Student: The target is a bacterial MOSC domain-containing protein: MREVDEARATVGRGLEGDRWRGRANGKRQVSLIQAEHLPVIARLLGREAVPPALVRRNLVVGGVNLEALRRLRFRIGEVVLEGSGACAPCAKMDDALGPGGFIAMMGMGGIVARVLEGGRLRVGDPIEALGWPD

The starting design is a minibinder of 76 residues: DNTGVSEEELLYMAKNAGGKISYEEKYRVLEEQRAAAVEFYNSLDPKSPEYAEEARILRRVIRLYERMLAAVAMFI

In silico complex, binder last:
């Protein structure tokens, strides 16, 4: 997975080029992790860093309480997302992070979301909460 | 509960944490990681610009570990 300055999202599918996509129209179209959680996870595991790609997360967002958005609609750039719940660690997390990796990710693994309006998002785009789903 | 994790999500994590290890071993790992989180919390510098956010994260994580320990204990 390459780090990029911008991405495009497609309604019902998620981010273009994402190798970890779930089913079309599923709950896991986009995965997001809170930037402030990554150093905490790293320190609990005795690692210098945890890159987002290592834990298979699409978007790193900072300066916002991501857990508050897990059931809300929100905008990033042109894209409107709807939180679908917590992004649970997968069974391979200990393979990626070493022993205790799954447990260290609990509650800090971020959220998954559906794309309601597609378009472009870029590094630095603000996040705007839009309210509860219909 | 202000951890942001539902009871269903908590039970799923309790059953799946650590893969195929026993519930007794899951409990032990959780205790160790909770202790590490507490030590990390106690090591924070209150004068650091990151303190407020790191403290908030660690308080939530410690609370979540406490809930996980209780949930895993139900399977022992």
């Amino acid at each position: 997975m390459r780090e990029v300055d911008e991405a495009r999202a497609t309604v019902g599918r998620g981010l273009e080029g994402d190798r970890w996509r779930g089913r079309a129209n599923g709950k896991r179209q986009v995965s997001l992790i809170q930037a402030e959680h990554l150093p905490v996870i790293a320190r609990l595991l005795g690692r210098e860093a945890v890159p987002p790609a290592l834990v298979r997360r699409n978007l790193v967002v900072g300066g916002v309480n991501l857990e508050a958005l897990r059931r809300l609609r929100f905008r990033i750039g042109e894209v409107v997302l709807e939180g679908s719940g917590a992004c649970a660690p997968c069974a391979k997390m200990d393979d990626a992070l070493g022993p205790g990796g799954f447990i260290a990710m609990m509650g800090m693994g971020g959220i998954v979301a559906r794309v309601l309006e597609g378009g472009r998002l870029r590094v630095g785009d603000p996040i705007e909460a839009l309210g509860w789903p219909d | 509960d202000n951890t942001g994790v539902s009871e269903e999500e908590l039970l799923y994590m309790a059953k799946n944490a650590g893969g195929k290890i026993s519930y007794e071993e899951k409990y032990r790992v959780l205790e160790e990681q909770r202790a590490a989180a507490v030590e990390f919390y106690n090591s924070l510098d209150p004068k650091s610009p990151e303190y407020a956010e790191e403290a908030r994260i660690l308080r939530r994580v410690i609370r979540l570990y406490e809930r996980m320990l209780a949930a895993v204990a139900m399977f022992i």

How does it sit on the target?

Tutor: Every structure and binding outcome here is a computer prediction, not a measurement. The binder's three helices gather around a hydrophobic patch formed by target Phe102, Ile103, Met106 and Met108. Binder Met13, Ala17, Leu30, Val61 and Tyr65 are among those covering it, while Gln33 hydrogen-bonds to the target backbone nearby. Binder Phe40, Glu53 and Ile57 lie along a target helix carrying Glu36, His37, Val40 and Arg43.

Student: Suppose the first step swaps in N16R. Is that an upgrade for binding?

Tutor: No, the prediction is more of a wash. In the binder's first helix, Asn16 rests against target Phe102, and arginine does the same. Its charge finds no evident partner, and the starting design remains the running best.

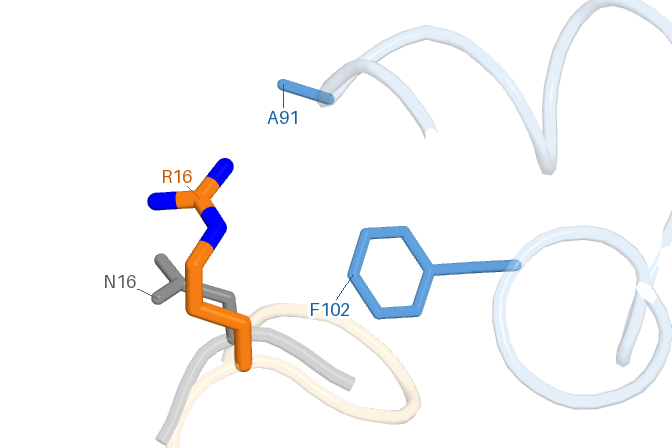
N16R near target Ala91 and Phe102, with the old side chain gray, the new one orange and target residues blue. Each close-up shows one of several predicted models, with close polar atoms joined by dashes; the text goes by what most predictions agree on, which may be fewer bonds.

Student: Is the E53M variant a weaker or stronger partner for the target?

Tutor: Stronger, by prediction, and it becomes the running best. Glu53, in the binder's third helix, hydrogen-bonds to target Gln34 but sits close to the likewise negative target Glu36. Methionine gives up that bond and keeps the packing on Glu36, so relief of repulsion probably explains the gain. Elsewhere, binder Tyr65 gains a hydrogen bond to the target backbone, while binder Gln33 loses its backbone bonds.

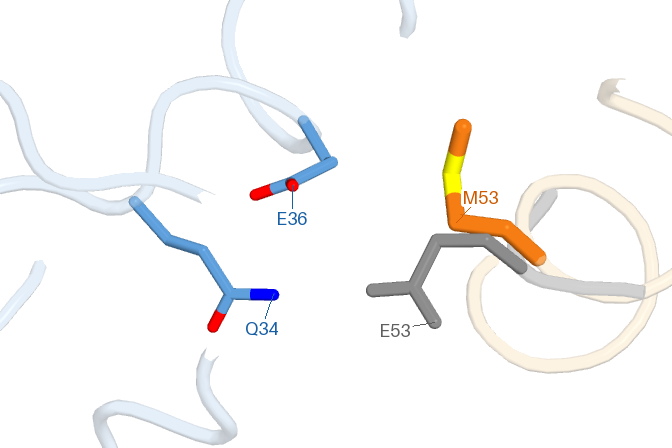
E53M beside target Gln34 and Glu36.

Student: True or false: L58E makes the design a weaker binder.

Tutor: True, it is predicted to be far weaker. Leu58, in the binder's third helix, only grazes target Val40, and the variant has no reliable placement. So light a contact hardly explains the loss, though a charge may be costly in hydrophobic surroundings.

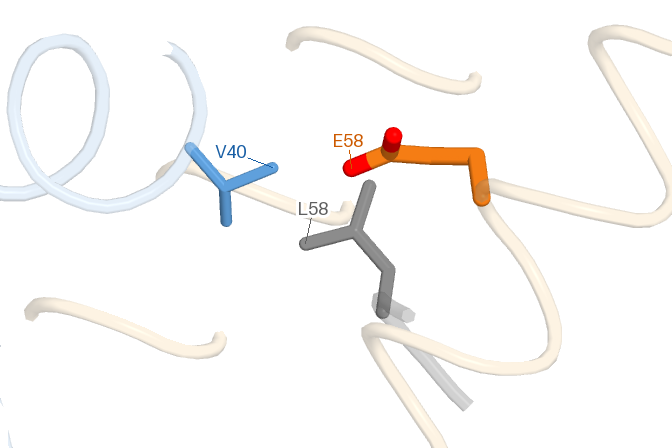
L58E laid onto the earlier design's pose, near target Val40.

Student: Which direction does binding move with A37R and Y65I together?

Tutor: Sharply downward, in the prediction. Ala37, in the binder's second helix, just brushes target Leu44. Binder Tyr65, in the third, lies against target Ile103 and Met106 and bonds to the Ile103 backbone. The variant cannot be placed with confidence. Arginine may crowd the site, and isoleucine's side chain cannot donate a hydrogen bond, but the two effects cannot be separated.

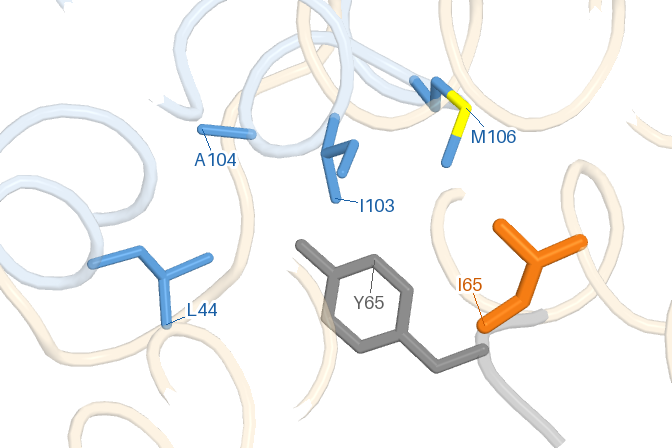
Y65I laid onto the earlier design's pose, with target Leu44, Ile103, Ala104 and Met106.

Student: Suppose Y65K goes in alone. Is that an upgrade?

Tutor: Yes, a large predicted upgrade, and it joins E53M in the running best. Lysine keeps the hydrogen bond to the backbone of target Ile103 without the ring's packing. Binder Gln33 regains its bond to the backbone of target Gly100 and settles against target Leu44 and Ala104. A slender, flexible donor may satisfy the backbone carbonyl while letting its neighbours fit more closely.

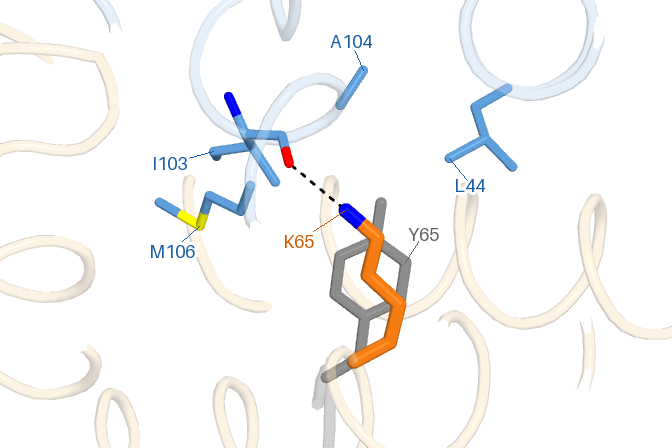
Y65K among target Leu44, Ile103, Ala104 and Met106.

Student: Is the R60Y variant a weaker or stronger partner?

Tutor: Apparently neither, as modelled, so it is not carried forward. Arg60, in the binder's third helix, touches target Gly107 and hydrogen-bonds to its backbone. Tyrosine does both too, which suggests the positive charge is dispensable.

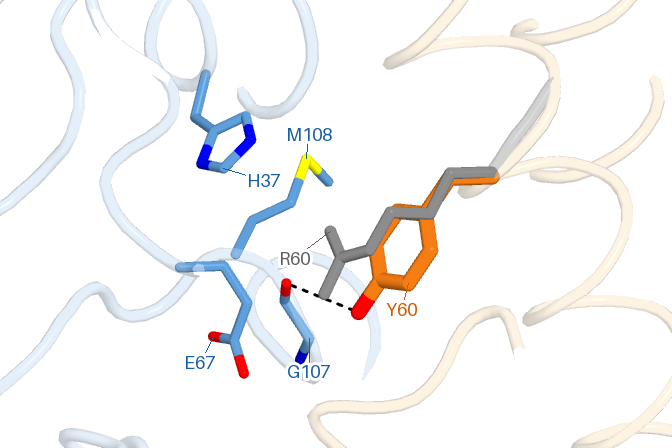
R60Y with target His37, Glu67, Gly107 and Met108.

Student: True or false: G4Y with V61Y weakens binding.

Tutor: True, predicted binding weakens. At binder loop position 4, tyrosine keeps glycine's backbone bond to target Arg70, adds a hydrogen bond to target Asn65 and leans on target Glu67, Ala68 and Arg70. In the third helix, Tyr61 keeps valine's contact with target Met108 and reaches target Leu44 and the Ala104 backbone. However, binder Gln33 and Ala36 lose their hold on Leu44. The larger ring may displace useful packing, although neither replacement is tested alone.

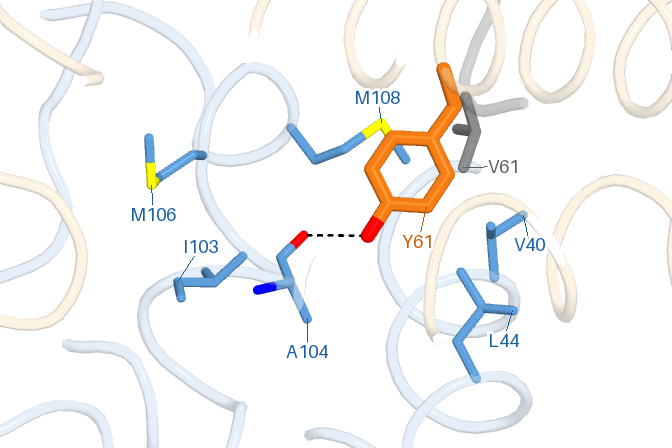
V61Y amid target Val40, Leu44, Ala104 and Met108.

Student: Which way does binding move with A17R and R60L?

Tutor: Nowhere; the prediction stays flat, and the running best stands. Binder Ala17, in a loop, touches target Phe102 and Ile103, and binder Arg60 bonds to target Gly107. Neither new side chain keeps a lasting contact, so those interactions seem to contribute little.

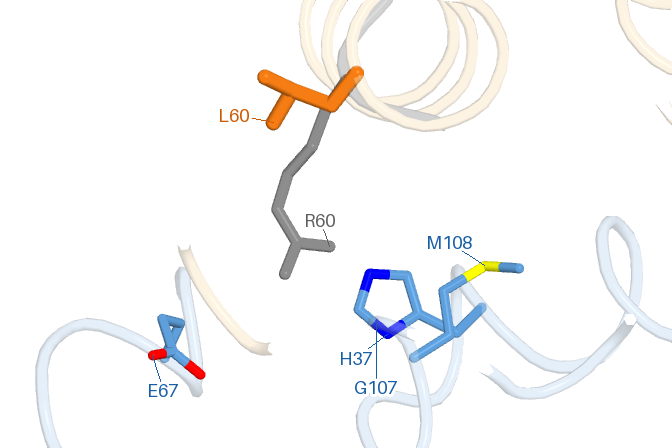
R60L with target His37, Glu67, Gly107 and Met108.

Student: Suppose the next step is M13V. Does that upgrade binding?

Tutor: No, it is a large predicted downgrade. Met13 reaches from the binder's first helix to target Met106. With valine the binder shifts, position 13 meets target Val60 instead, and binder Val29 and Gln33 come away from target Ile103. A short, branched side chain probably lacks the reach to hold the original arrangement.

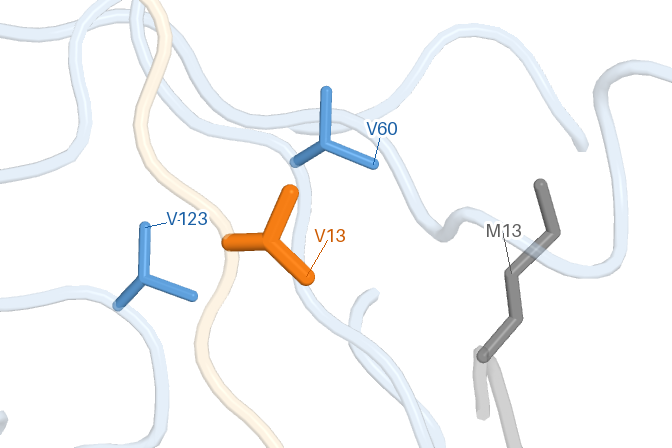
M13V with the old binder laid onto the new pose, near target Val60 and Val123.

Student: Is the variant with A17R and R60Q a weaker or stronger partner?

Tutor: Neither, the computation suggests, and it is set aside. Again binder position 17 lets go of target Phe102 and Ile103, and position 60 of target Gly107. Polar glutamine fares like hydrophobic leucine, which points to a tolerant position 60.

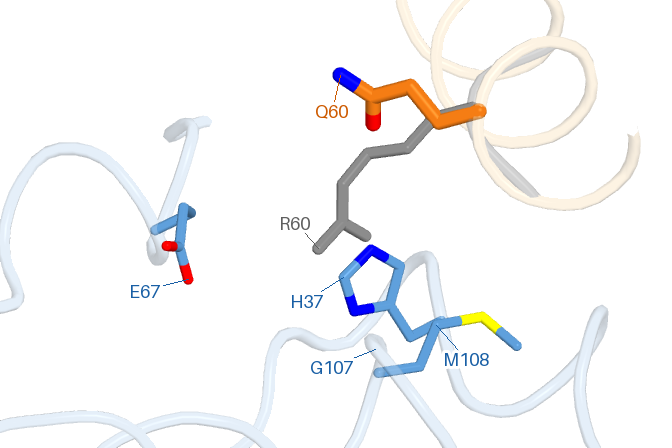
R60Q with target His37, Glu67, Gly107 and Met108.

Student: True or false: Q33T plus I57N makes a weaker binder.

Tutor: True, expected binding is far weaker. Gln33, in the binder's second helix, nestles against target Leu44, Ile103 and Ala104 and bonds to the backbone of Gly100 and Ala104. Binder Ile57, in the third, rests on target Glu36 and His37. No dependable pose emerges for the variant. Threonine is probably too short for those bonds, and asparagine offers less hydrophobic surface; either could be responsible.

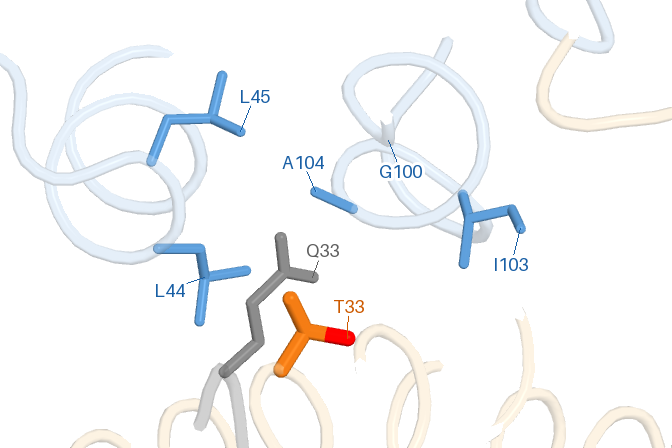
Q33T with target Leu44, Gly100, Ile103 and Ala104.

Student: In which direction do F40H and I57H move binding?

Tutor: Steeply downward, as computed. Phe40, in the binder's second helix, lies across target Val40 and Arg43, along the same target helix that binder Ile57 touches. With two histidines the placement is uncertain. These more polar rings may suit that surface poorly, but their individual effects are unknown.

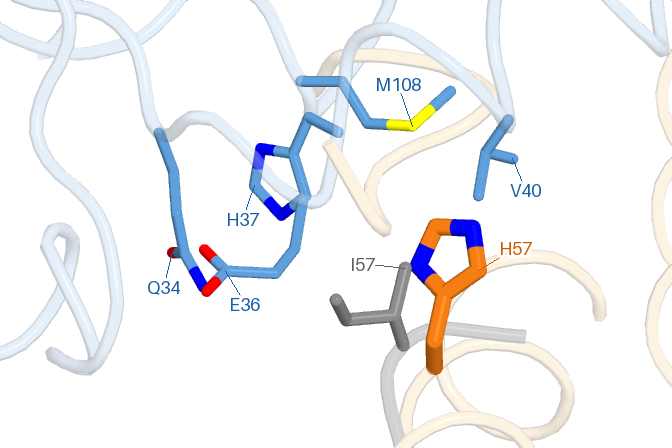
I57H laid onto the earlier design's pose, near target Glu36, His37 and Val40.

Student: Suppose someone swaps in A17L and F40L. Is that an upgrade?

Tutor: No, a large downgrade is predicted. The binder shifts, neither leucine holds a steady contact, and binder Val29 and Gln33 lose target Ile103. Since position 17 tolerates arginine in other variants, suspicion falls on removing the ring from target Val40 and Arg43, though Leu17 could cause trouble of its own.

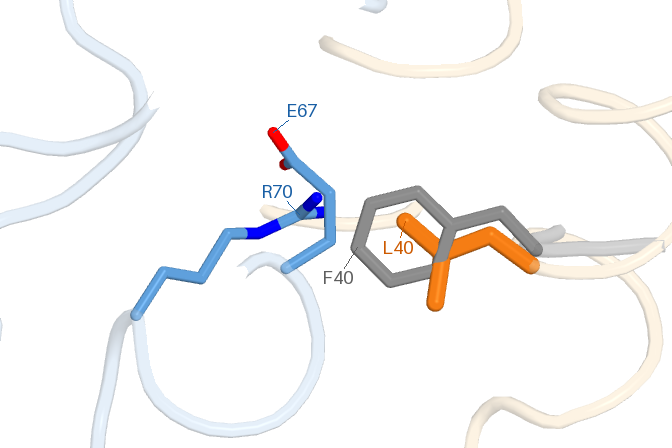
F40L with the old binder laid onto the new pose, near target Glu67 and Arg70.

Student: Do V5Q and A37F give a weaker or stronger partner?

Tutor: Much weaker, it appears from the prediction. Binder Val5, in a loop, skims target Gly107, and binder Ala37 skims target Leu44. The variant has no trustworthy pose, so contacts cannot settle the cause. Both variants that enlarge position 37 fare badly, hinting at limited room, but each carries a second replacement.

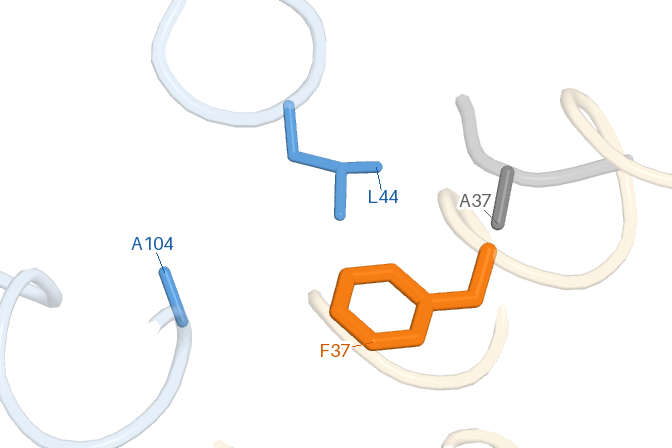
A37F beside target Leu44 and Ala104.

Student: True or false: I21M with L30V weakens binding.

Tutor: False, it is predicted to strengthen, and both enter the running best. Binder Ile21, in a loop, has no stable contact, whereas methionine reaches target Pro99. In the second helix, Val30 touches target Ile103 as leucine does. Binder Val5, Tyr12 and Met68 gain contacts with target Met106, Phe102 and Ile103 respectively, while binder Val29 and Gln33 leave Ile103. The hydrophobic patch may be better covered overall, with the credit belonging to the pair.

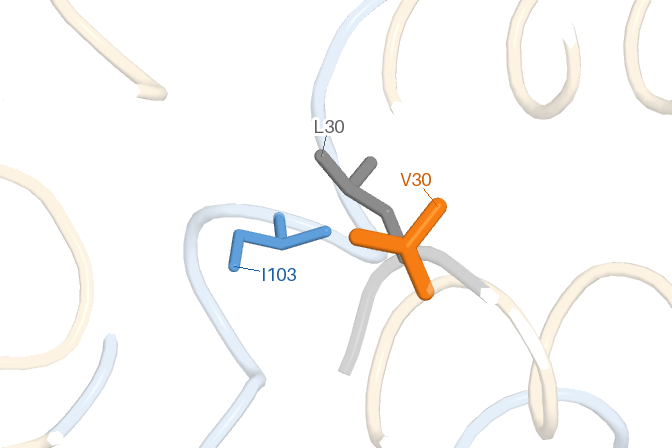
L30V beside target Ile103.

Student: Which direction does binding move with G4K?

Tutor: Nowhere; modelled binding stays about level, and the replacement is not kept. Binder Gly4 scarcely meets target Glu67, while lysine lands near the similarly positive target Arg70. Binder Arg60 also loses its hydrogen bonds to target His37 and Gly107. Both changes look unfavourable, so the contacts do not explain the flat result.

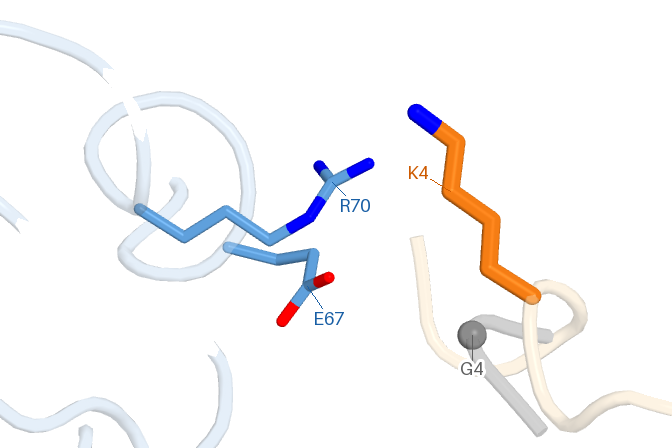
G4K near target Glu67 and Arg70.

Student: Which design ranks best overall?

Tutor: The one carrying I21M, L30V, E53M and Y65K: DNTGVSEEELLYMAKNAGGKMSYEEKYRVVEEQRAAAVEFYNSLDPKSPEYAMEARILRRVIRLKERMLAAVAMFI

Its predicted binding is far better than the start's, and its interface is modelled with confidence.

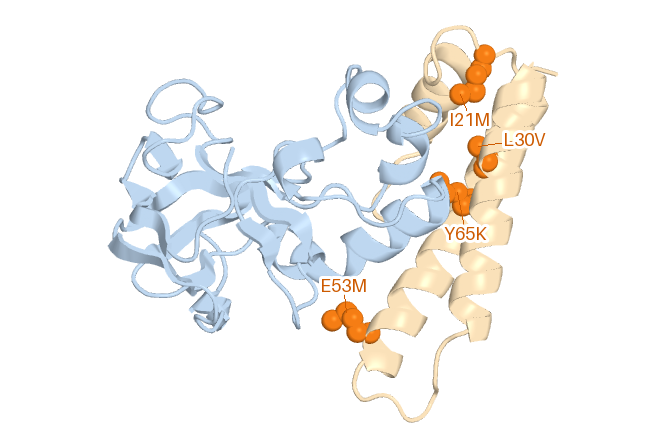
The whole final complex, with the target pale blue, the binder pale orange and the side chains that differ from the start as orange spheres.

Student: So what does this target want from a binder?

Tutor: The predictions favor hydrophobic cover for target Pro99, Phe102, Ile103 and Met106, supplied by a long side chain at binder position 13 and helped by the Met21 and Val30 pair. They favor slender hydrogen-bond donors for the target backbone there, namely binder Lys65 and probably Gln33. Beside target Glu36, they prefer uncharged Met53 to an acid. Along that same target helix they favor hydrophobic binder Leu58 and, judging from paired replacements, aromatic Phe40 and aliphatic Ile57.

Binder positions 16 and 60 look forgiving. The predictions argue against negative charge at binder positions 53 and 58, a short branched residue at 13 and, less certainly, extra bulk at 37 and 61, near target Leu44.